Researcher: The target is the Ribonucleases P/MRP subunit Pop8-like domain-containing protein from Allomyces macrogynus: MALAVTVNAANQGTYLNIKLSRPLELLELRQLIHAAATDSLGVLGGAINVDILKFRGDMAVLRIPSDHAQQLWAALSMVTSFQDTPIKIVATARDSLLLGLSAAEPIQV

The starting nanobody, numbered sequentially along its chain, is: DVQLVESGGGLVQPGGSLRLSCAASESIAGIKLMAWYRQGPGEQRELVAVINTDGNTNYADSVKGRFTISRDNAKNMVYLLMSNLRPEDTAVYYCNRLTGGPWGQGTQVTVSS

Modelled complex:
């Protein structure tokens, strides 16, 4: 008997905790992520689908397709300025099971 | 395509050090981000360290404080200095552009007592 494939959908997204050295507005955070990805990874990097699940001024939680998470982590970690003003970003990968965020709705921009 | 040849791996005891080298067949001076990856048996390749053209670096948490990435654009070389090695650092190590590209054969690092 062929085994029926039951896909246990372990959460396929990777979650990053983001701490900013200064607060941003949501649109500014969206622009910063896009700029960092484009600068480090090119136009296709800018097209990576990034969900912002939580955002409080200087802290955010992002959900990223797992196959791009390491690239985006690296791109964000290299940021030194935004709109000609210094900014520092600390990004940390997190286990989605610990956060309960796998089904969370993204924040709309 | 840029060909990449990794070297410098070997068998070391826990606590030991190794310096890995990555020789590129063409100039890397215009490559914004160079990286070291590693892959243990049956695992996916994971990013270990990254360096940009300005010399800014970052590291996976598992190696931070123990590994140092550097690049020499004049020599078309990228390096990984590994210190205080642990058995969990055992893997094949690869260099590449962060954006990807053809992989070299890698260099085996084995940390065992």

Modeller: All structures and outcomes here are computed predictions, untested by experiment.

Researcher: How does predicted affinity change with Tyr59→Asn + Thr99→Leu in the binder?

Modeller: It falls. Tyr59 in CDR2 only grazes the target's Trp73, while Thr99 in CDR3 rests on the target's Leu41. The variant has no reliable pose, and either swap could be responsible.

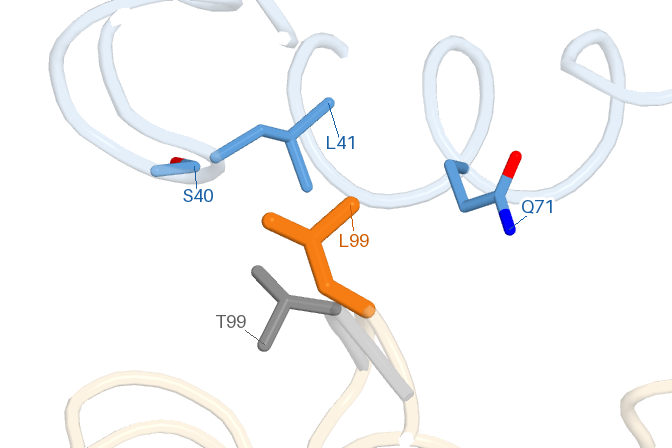
Thr99→Leu beside the target's Ser40, Leu41 and Gln71, with the old side chain gray, the new one orange and target residues blue. Only one of the repeated predictions is pictured each time, with dashes for its possible hydrogen bonds; the text follows the consensus of the predictions, so the two can differ.

Researcher: What consequence does Val50→Pro, in CDR2, have for binding?

Modeller: Predicted binding becomes stronger. Valine lies against the target's Ala74, whereas proline also reaches Trp73 and Met78. Its compact ring seems to suit this hydrophobic stretch of helix, and we keep it.

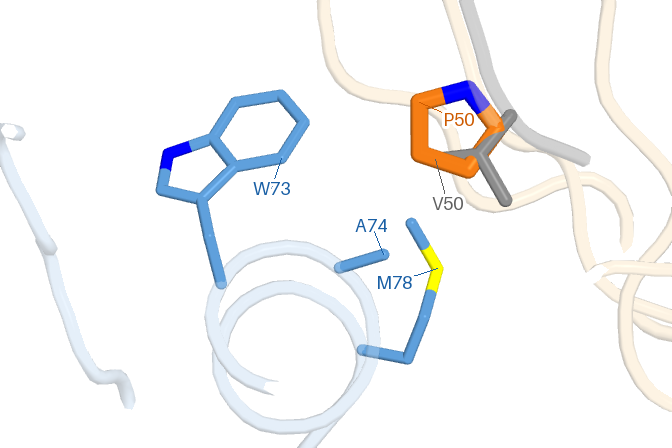
Val50→Pro with the target's Trp73, Ala74 and Met78.

Researcher: Say we engineer in Asn58→Phe + Thr99→Ser. Gain, loss or no real change?

Modeller: A large predicted loss. Asn58 in CDR2 sits against the target's Trp73 and Ser77 and hydrogen-bonds to that serine, which phenylalanine's ring cannot do. Serine at 99 offers the target's Leu41 less nonpolar surface. No dependable pose emerges, and this pair alone cannot apportion blame.

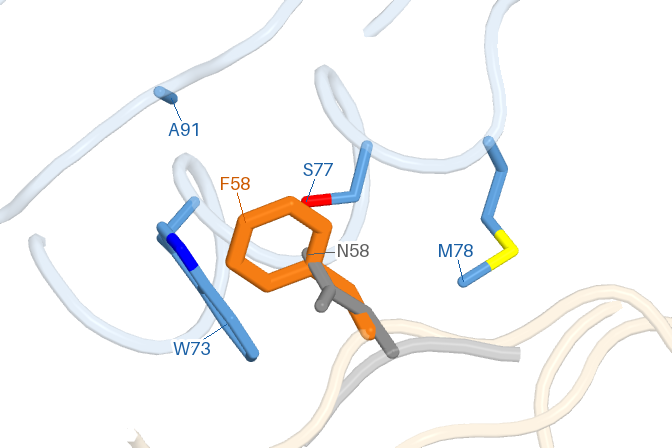
Asn58→Phe laid onto the earlier pose, with the target's Trp73, Ser77, Met78 and Ala91.

Researcher: True or false: with just Asn58→Phe, the binder does worse than the best design so far.

Modeller: True, it is predicted to bind far less well. The binder adopts a different pose, with Phe58 against the target's Thr14, Leu16, Ala69, Gln70, Trp73 and Ala93, plus a backbone hydrogen bond to Gln70. The Ser77 bond is gone, and the ring may be too bulky for the original site.

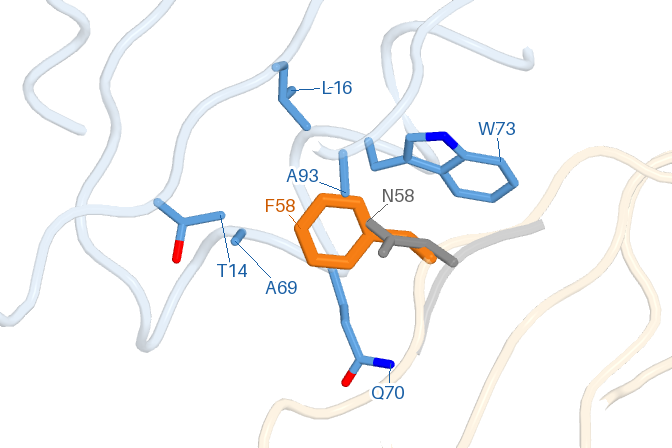
Asn58→Phe, the old binder laid onto the new pose, with the target's Thr14, Leu16, Ala69, Gln70, Trp73 and Ala93.

Researcher: What are Asn56→Val + Thr57→Tyr, both in CDR2, likely to do?

Modeller: They are expected to enhance binding. Asn56 only skims the target's Met78 and the loop residue Thr80, while nonpolar valine settles against both. Position 57 hardly meets Met78 either way. The contacts point toward valine, but the swaps are not separated, and both carry forward.

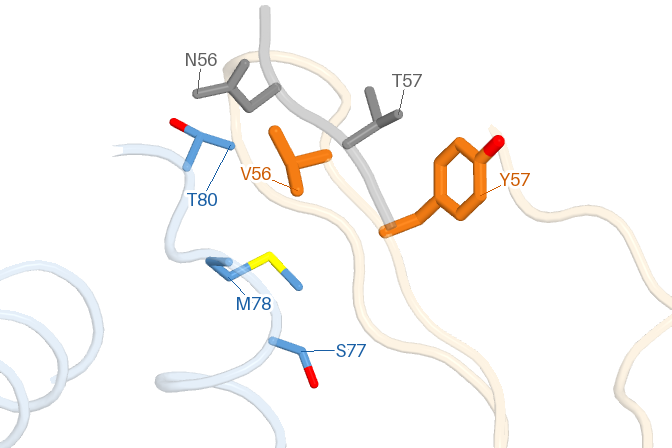
Asn56→Val + Thr57→Tyr near the target's Ser77, Met78 and Thr80.

Researcher: Say what Asn58→Gly does to the interaction.

Modeller: It greatly loosens the modelled interaction, leaving no trustworthy pose. Glycine has no side chain to cover the target's Trp73 or bond to Ser77, and it may also make the backbone too flexible.

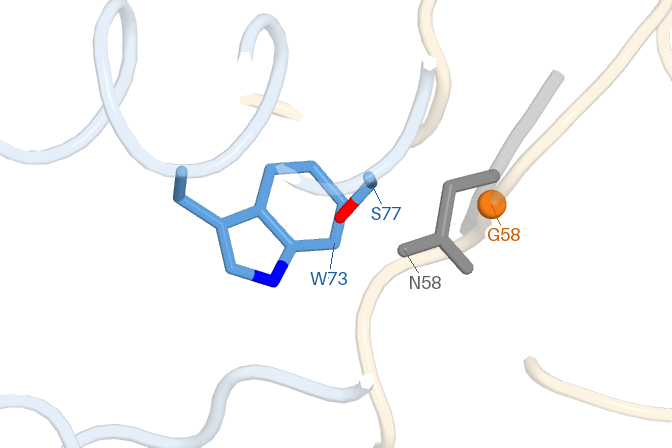
Asn58→Gly beside the target's Trp73 and Ser77.

Researcher: Describe the effect of Tyr59→Arg + Leu98→Lys on predicted affinity.

Modeller: It falls steeply, and the binder cannot be placed with confidence. Leu98 in CDR3 nestles against the target's Leu41, Gln71 and Ala74, with a backbone hydrogen bond to Gln71. A charge could be costly in that largely nonpolar spot, though arginine at the marginal position 59 may contribute.

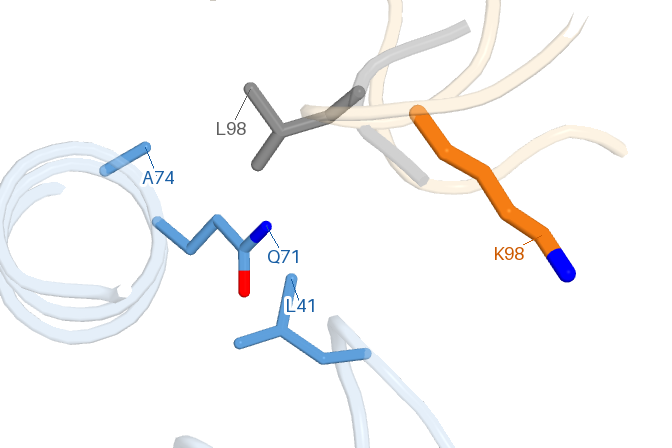
Leu98→Lys with the target's Leu41, Gln71 and Ala74.

Researcher: What follows for binding from Asn58→Lys + Leu98→Val?

Modeller: Predicted binding becomes stronger, so both stay. Lys58 still lies on the target's Trp73 and Ser77, without the hydrogen bond. Val98 gives up Leu41 but retains Ala74 and Gln71, backbone bond included. Elsewhere, the binder's framework Arg45 gains a backbone hydrogen bond to the target's Gln70, and its Leu33 leaves the target's Ser40. The binder may sit a little differently, but neither swap can take the credit from this step alone.

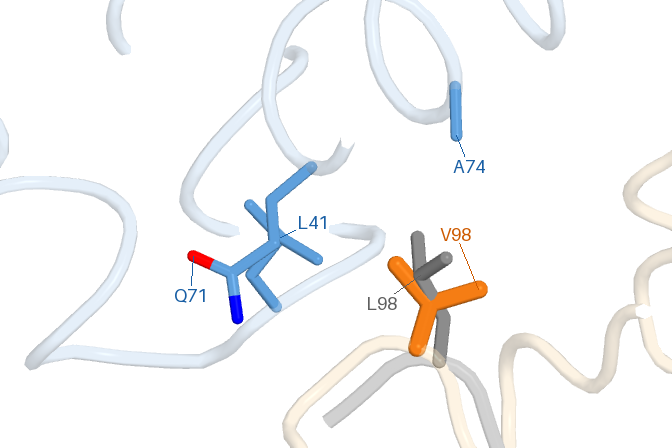
Leu98→Val with the target's Leu41, Gln71 and Ala74.

Researcher: Suppose we make Val98→Leu. Gain, loss or no real change?

Modeller: A large predicted loss, with no convincing pose. With Lys58 present, the shorter valine evidently fits better against the target's Gln71 and Ala74. Leucine does give a pose alongside Asn58, so the size of this penalty probably depends on position 58.

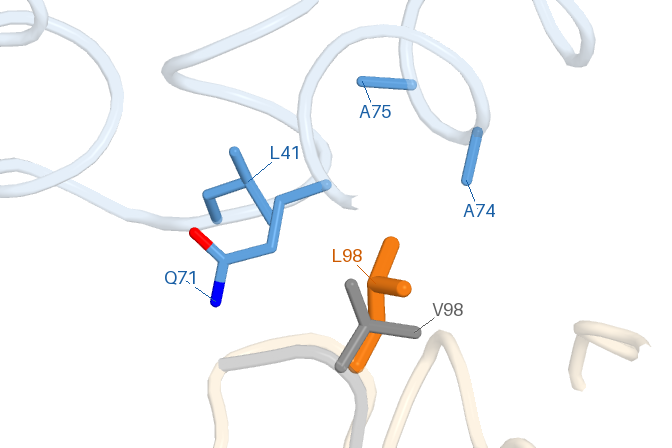
Val98→Leu with the target's Leu41, Gln71, Ala74 and Ala75.

Researcher: True or false: Pro50→Gly + Tyr57→Leu falls short of the best design so far.

Modeller: True, predicted binding is far weaker and the pose uncertain. Glycine removes the ring that covers the target's Trp73, Ala74 and Met78, while Tyr57 merely brushes Met78. Losing proline is the likelier cause, though it is not isolated.

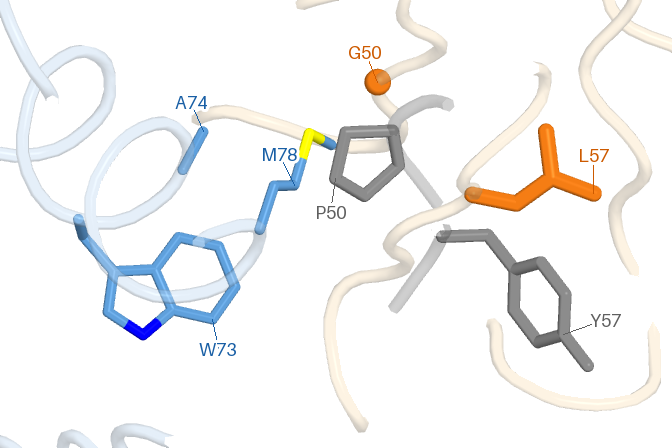
Pro50→Gly + Tyr57→Leu near the target's Trp73, Ala74 and Met78.

Researcher: What's Lys58→Pro likely to do?

Modeller: It is expected to diminish binding sharply, and no firm pose is found. Lysine lies along the target's Trp73 and Ser77. Proline has less reach and no backbone NH, so it could distort this part of CDR2.

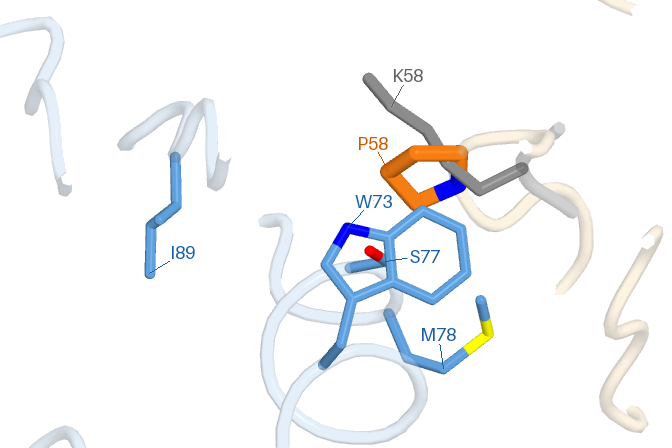
Lys58→Pro laid onto the earlier pose, with the target's Trp73, Ser77, Met78 and Ile89.

Researcher: Tell me what Val98→Thr does to the interaction.

Modeller: It loosens the predicted interaction. Threonine keeps the backbone bond to the target's Gln71 but loses valine's packing against Gln71 and Ala74. The two have similar shapes, so a hydroxyl seems a poor substitute for a methyl here.

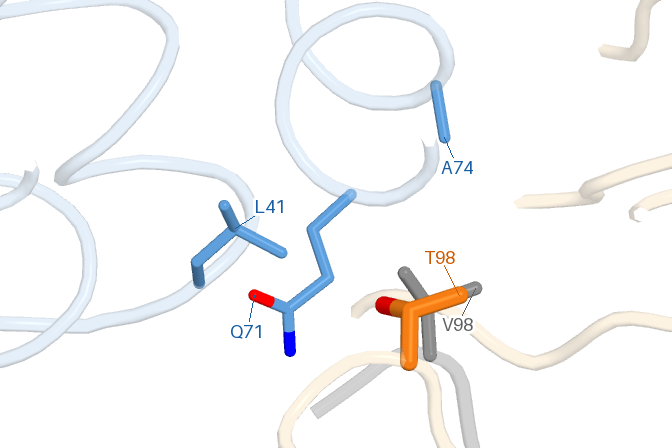
Val98→Thr with the target's Leu41, Gln71 and Ala74.

Researcher: How does predicted affinity respond to Pro50→Phe?

Modeller: It drops a long way, and the pose becomes unreliable. The space against the target's Trp73, Ala74 and Met78 accepts valine or proline but probably cannot hold a large aromatic ring.

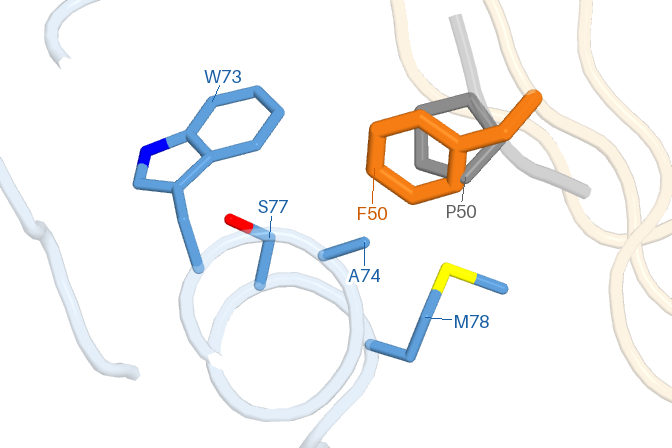
Pro50→Phe with the target's Trp73, Ala74, Ser77 and Met78.

Researcher: What consequence does Leu33→Trp + Tyr59→Met have?

Modeller: Predicted binding becomes much weaker, without a credible pose. Leu33 in CDR1 rests on the target's Ala74 and Met78, where tryptophan may be too big. Still, every variant replacing Tyr59 fares worse, always with another swap, so that residue could matter despite its faint contact with the target's Trp73.

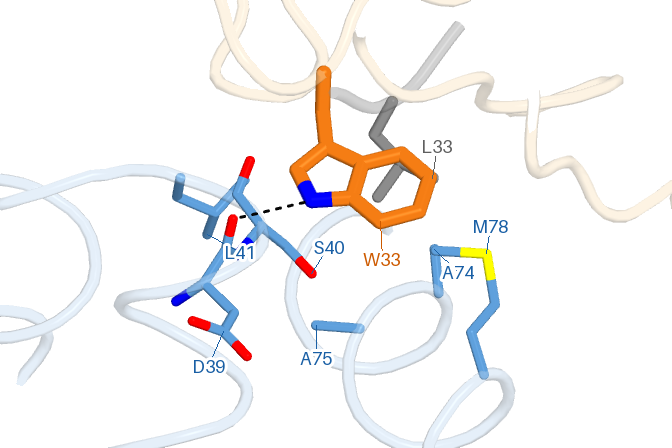
Leu33→Trp with the target's Asp39, Ser40, Leu41, Ala74, Ala75 and Met78.

Researcher: Say we introduce Lys58→Asn. Gain, loss or no real change?

Modeller: A predicted gain, which we keep. Asparagine holds on to the target's Trp73 and Ser77 and restores the hydrogen bond to Ser77, plausibly the reason. This also suggests that the earlier gain from Asn58→Lys + Leu98→Val comes from valine.

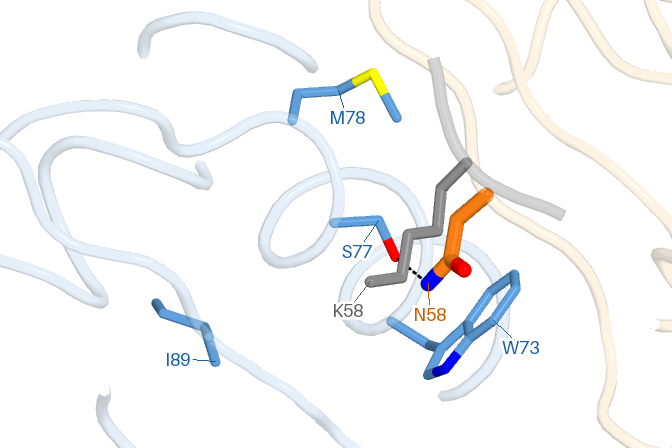
Lys58→Asn with the target's Trp73, Ser77, Met78 and Ile89.

Researcher: True or false: with Ile51→Met, the binder trails the best design so far.

Modeller: True, it is predicted to bind less well. Either side chain at this CDR2 position scarcely reaches the target's Met78, so the contacts don't explain the result.

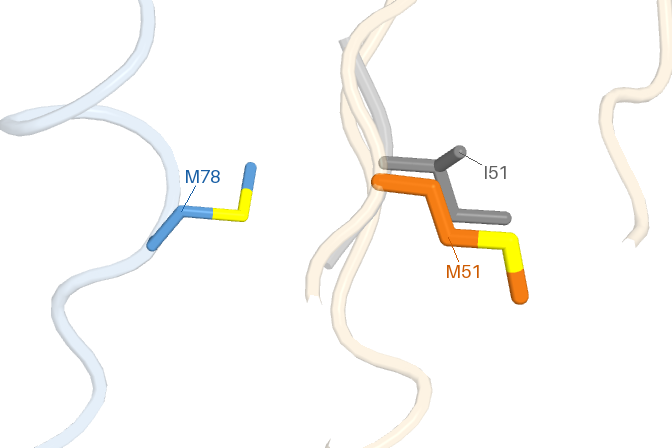
Ile51→Met near the target's Met78.

Researcher: What are Leu33→Thr + Val56→Leu likely to do?

Modeller: They are expected to diminish binding. Thr33 loses leucine's hold on the target's Ala74 and Met78 and only grazes Ser40, while Leu56 meets Met78 and Thr80 as valine does. The binder's Thr99 gains a backbone hydrogen bond to the target's Gln71, but Lys32 loses its packing on the target's Ser40, as does Val98 on Gln71. The smaller, polar residue at 33 is the likelier cause, though unproven.

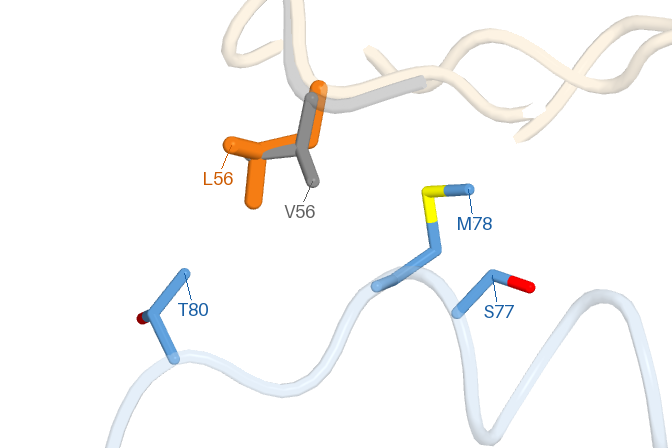
Val56→Leu with the target's Ser77, Met78 and Thr80.

Researcher: Which design comes out best overall?

Modeller: The one carrying Val50→Pro + Asn56→Val + Thr57→Tyr + Leu98→Val, with Asn58 restored. It is predicted to bind far better than the start, with a confidently modelled interface: DVQLVESGGGLVQPGGSLRLSCAASESIAGIKLMAWYRQGPGEQRELVAPINTDGVYNYADSVKGRFTISRDNAKNMVYLLMSNLRPEDTAVYYCNRVTGGPWGQGTQVTVSS

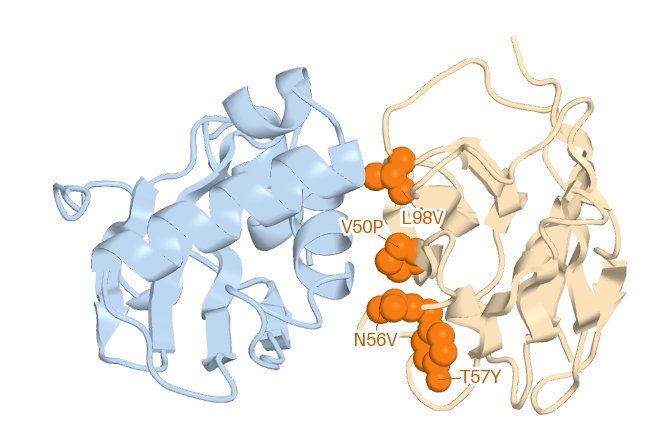
The final complex, target pale blue and binder pale orange, with side chains that differ from the start as orange spheres.

Researcher: What does this target want from a binder?

Modeller: The predictions favor compact, mostly nonpolar side chains against its helical surface from Gln70 to Met78. In the binder, that means proline at 50 over the target's Trp73, Ala74 and Met78, and valine at 98 against Gln71 and Ala74. Leucine at 33 and valine at 56 also appear to suit the area around Met78, though neither is tested alone. At 58 the preference is asparagine, which covers the target's Trp73 and hydrogen-bonds to Ser77.

Around this core, the binder's framework Arg45 and Leu47 make backbone hydrogen bonds to the target's Gln70, and its Lys32, Asn52 and Thr99 rest on the target's Ser40, Met78 and Leu41 respectively.

The predictions argue against phenylalanine at binder positions 50 or 58, glycine or proline at 58, leucine or polar threonine at 98, and methionine at 51. Paired swaps give weaker grounds for avoiding glycine at 50, lysine at 98, tryptophan or threonine at 33, and replacements for Tyr59 or Thr99.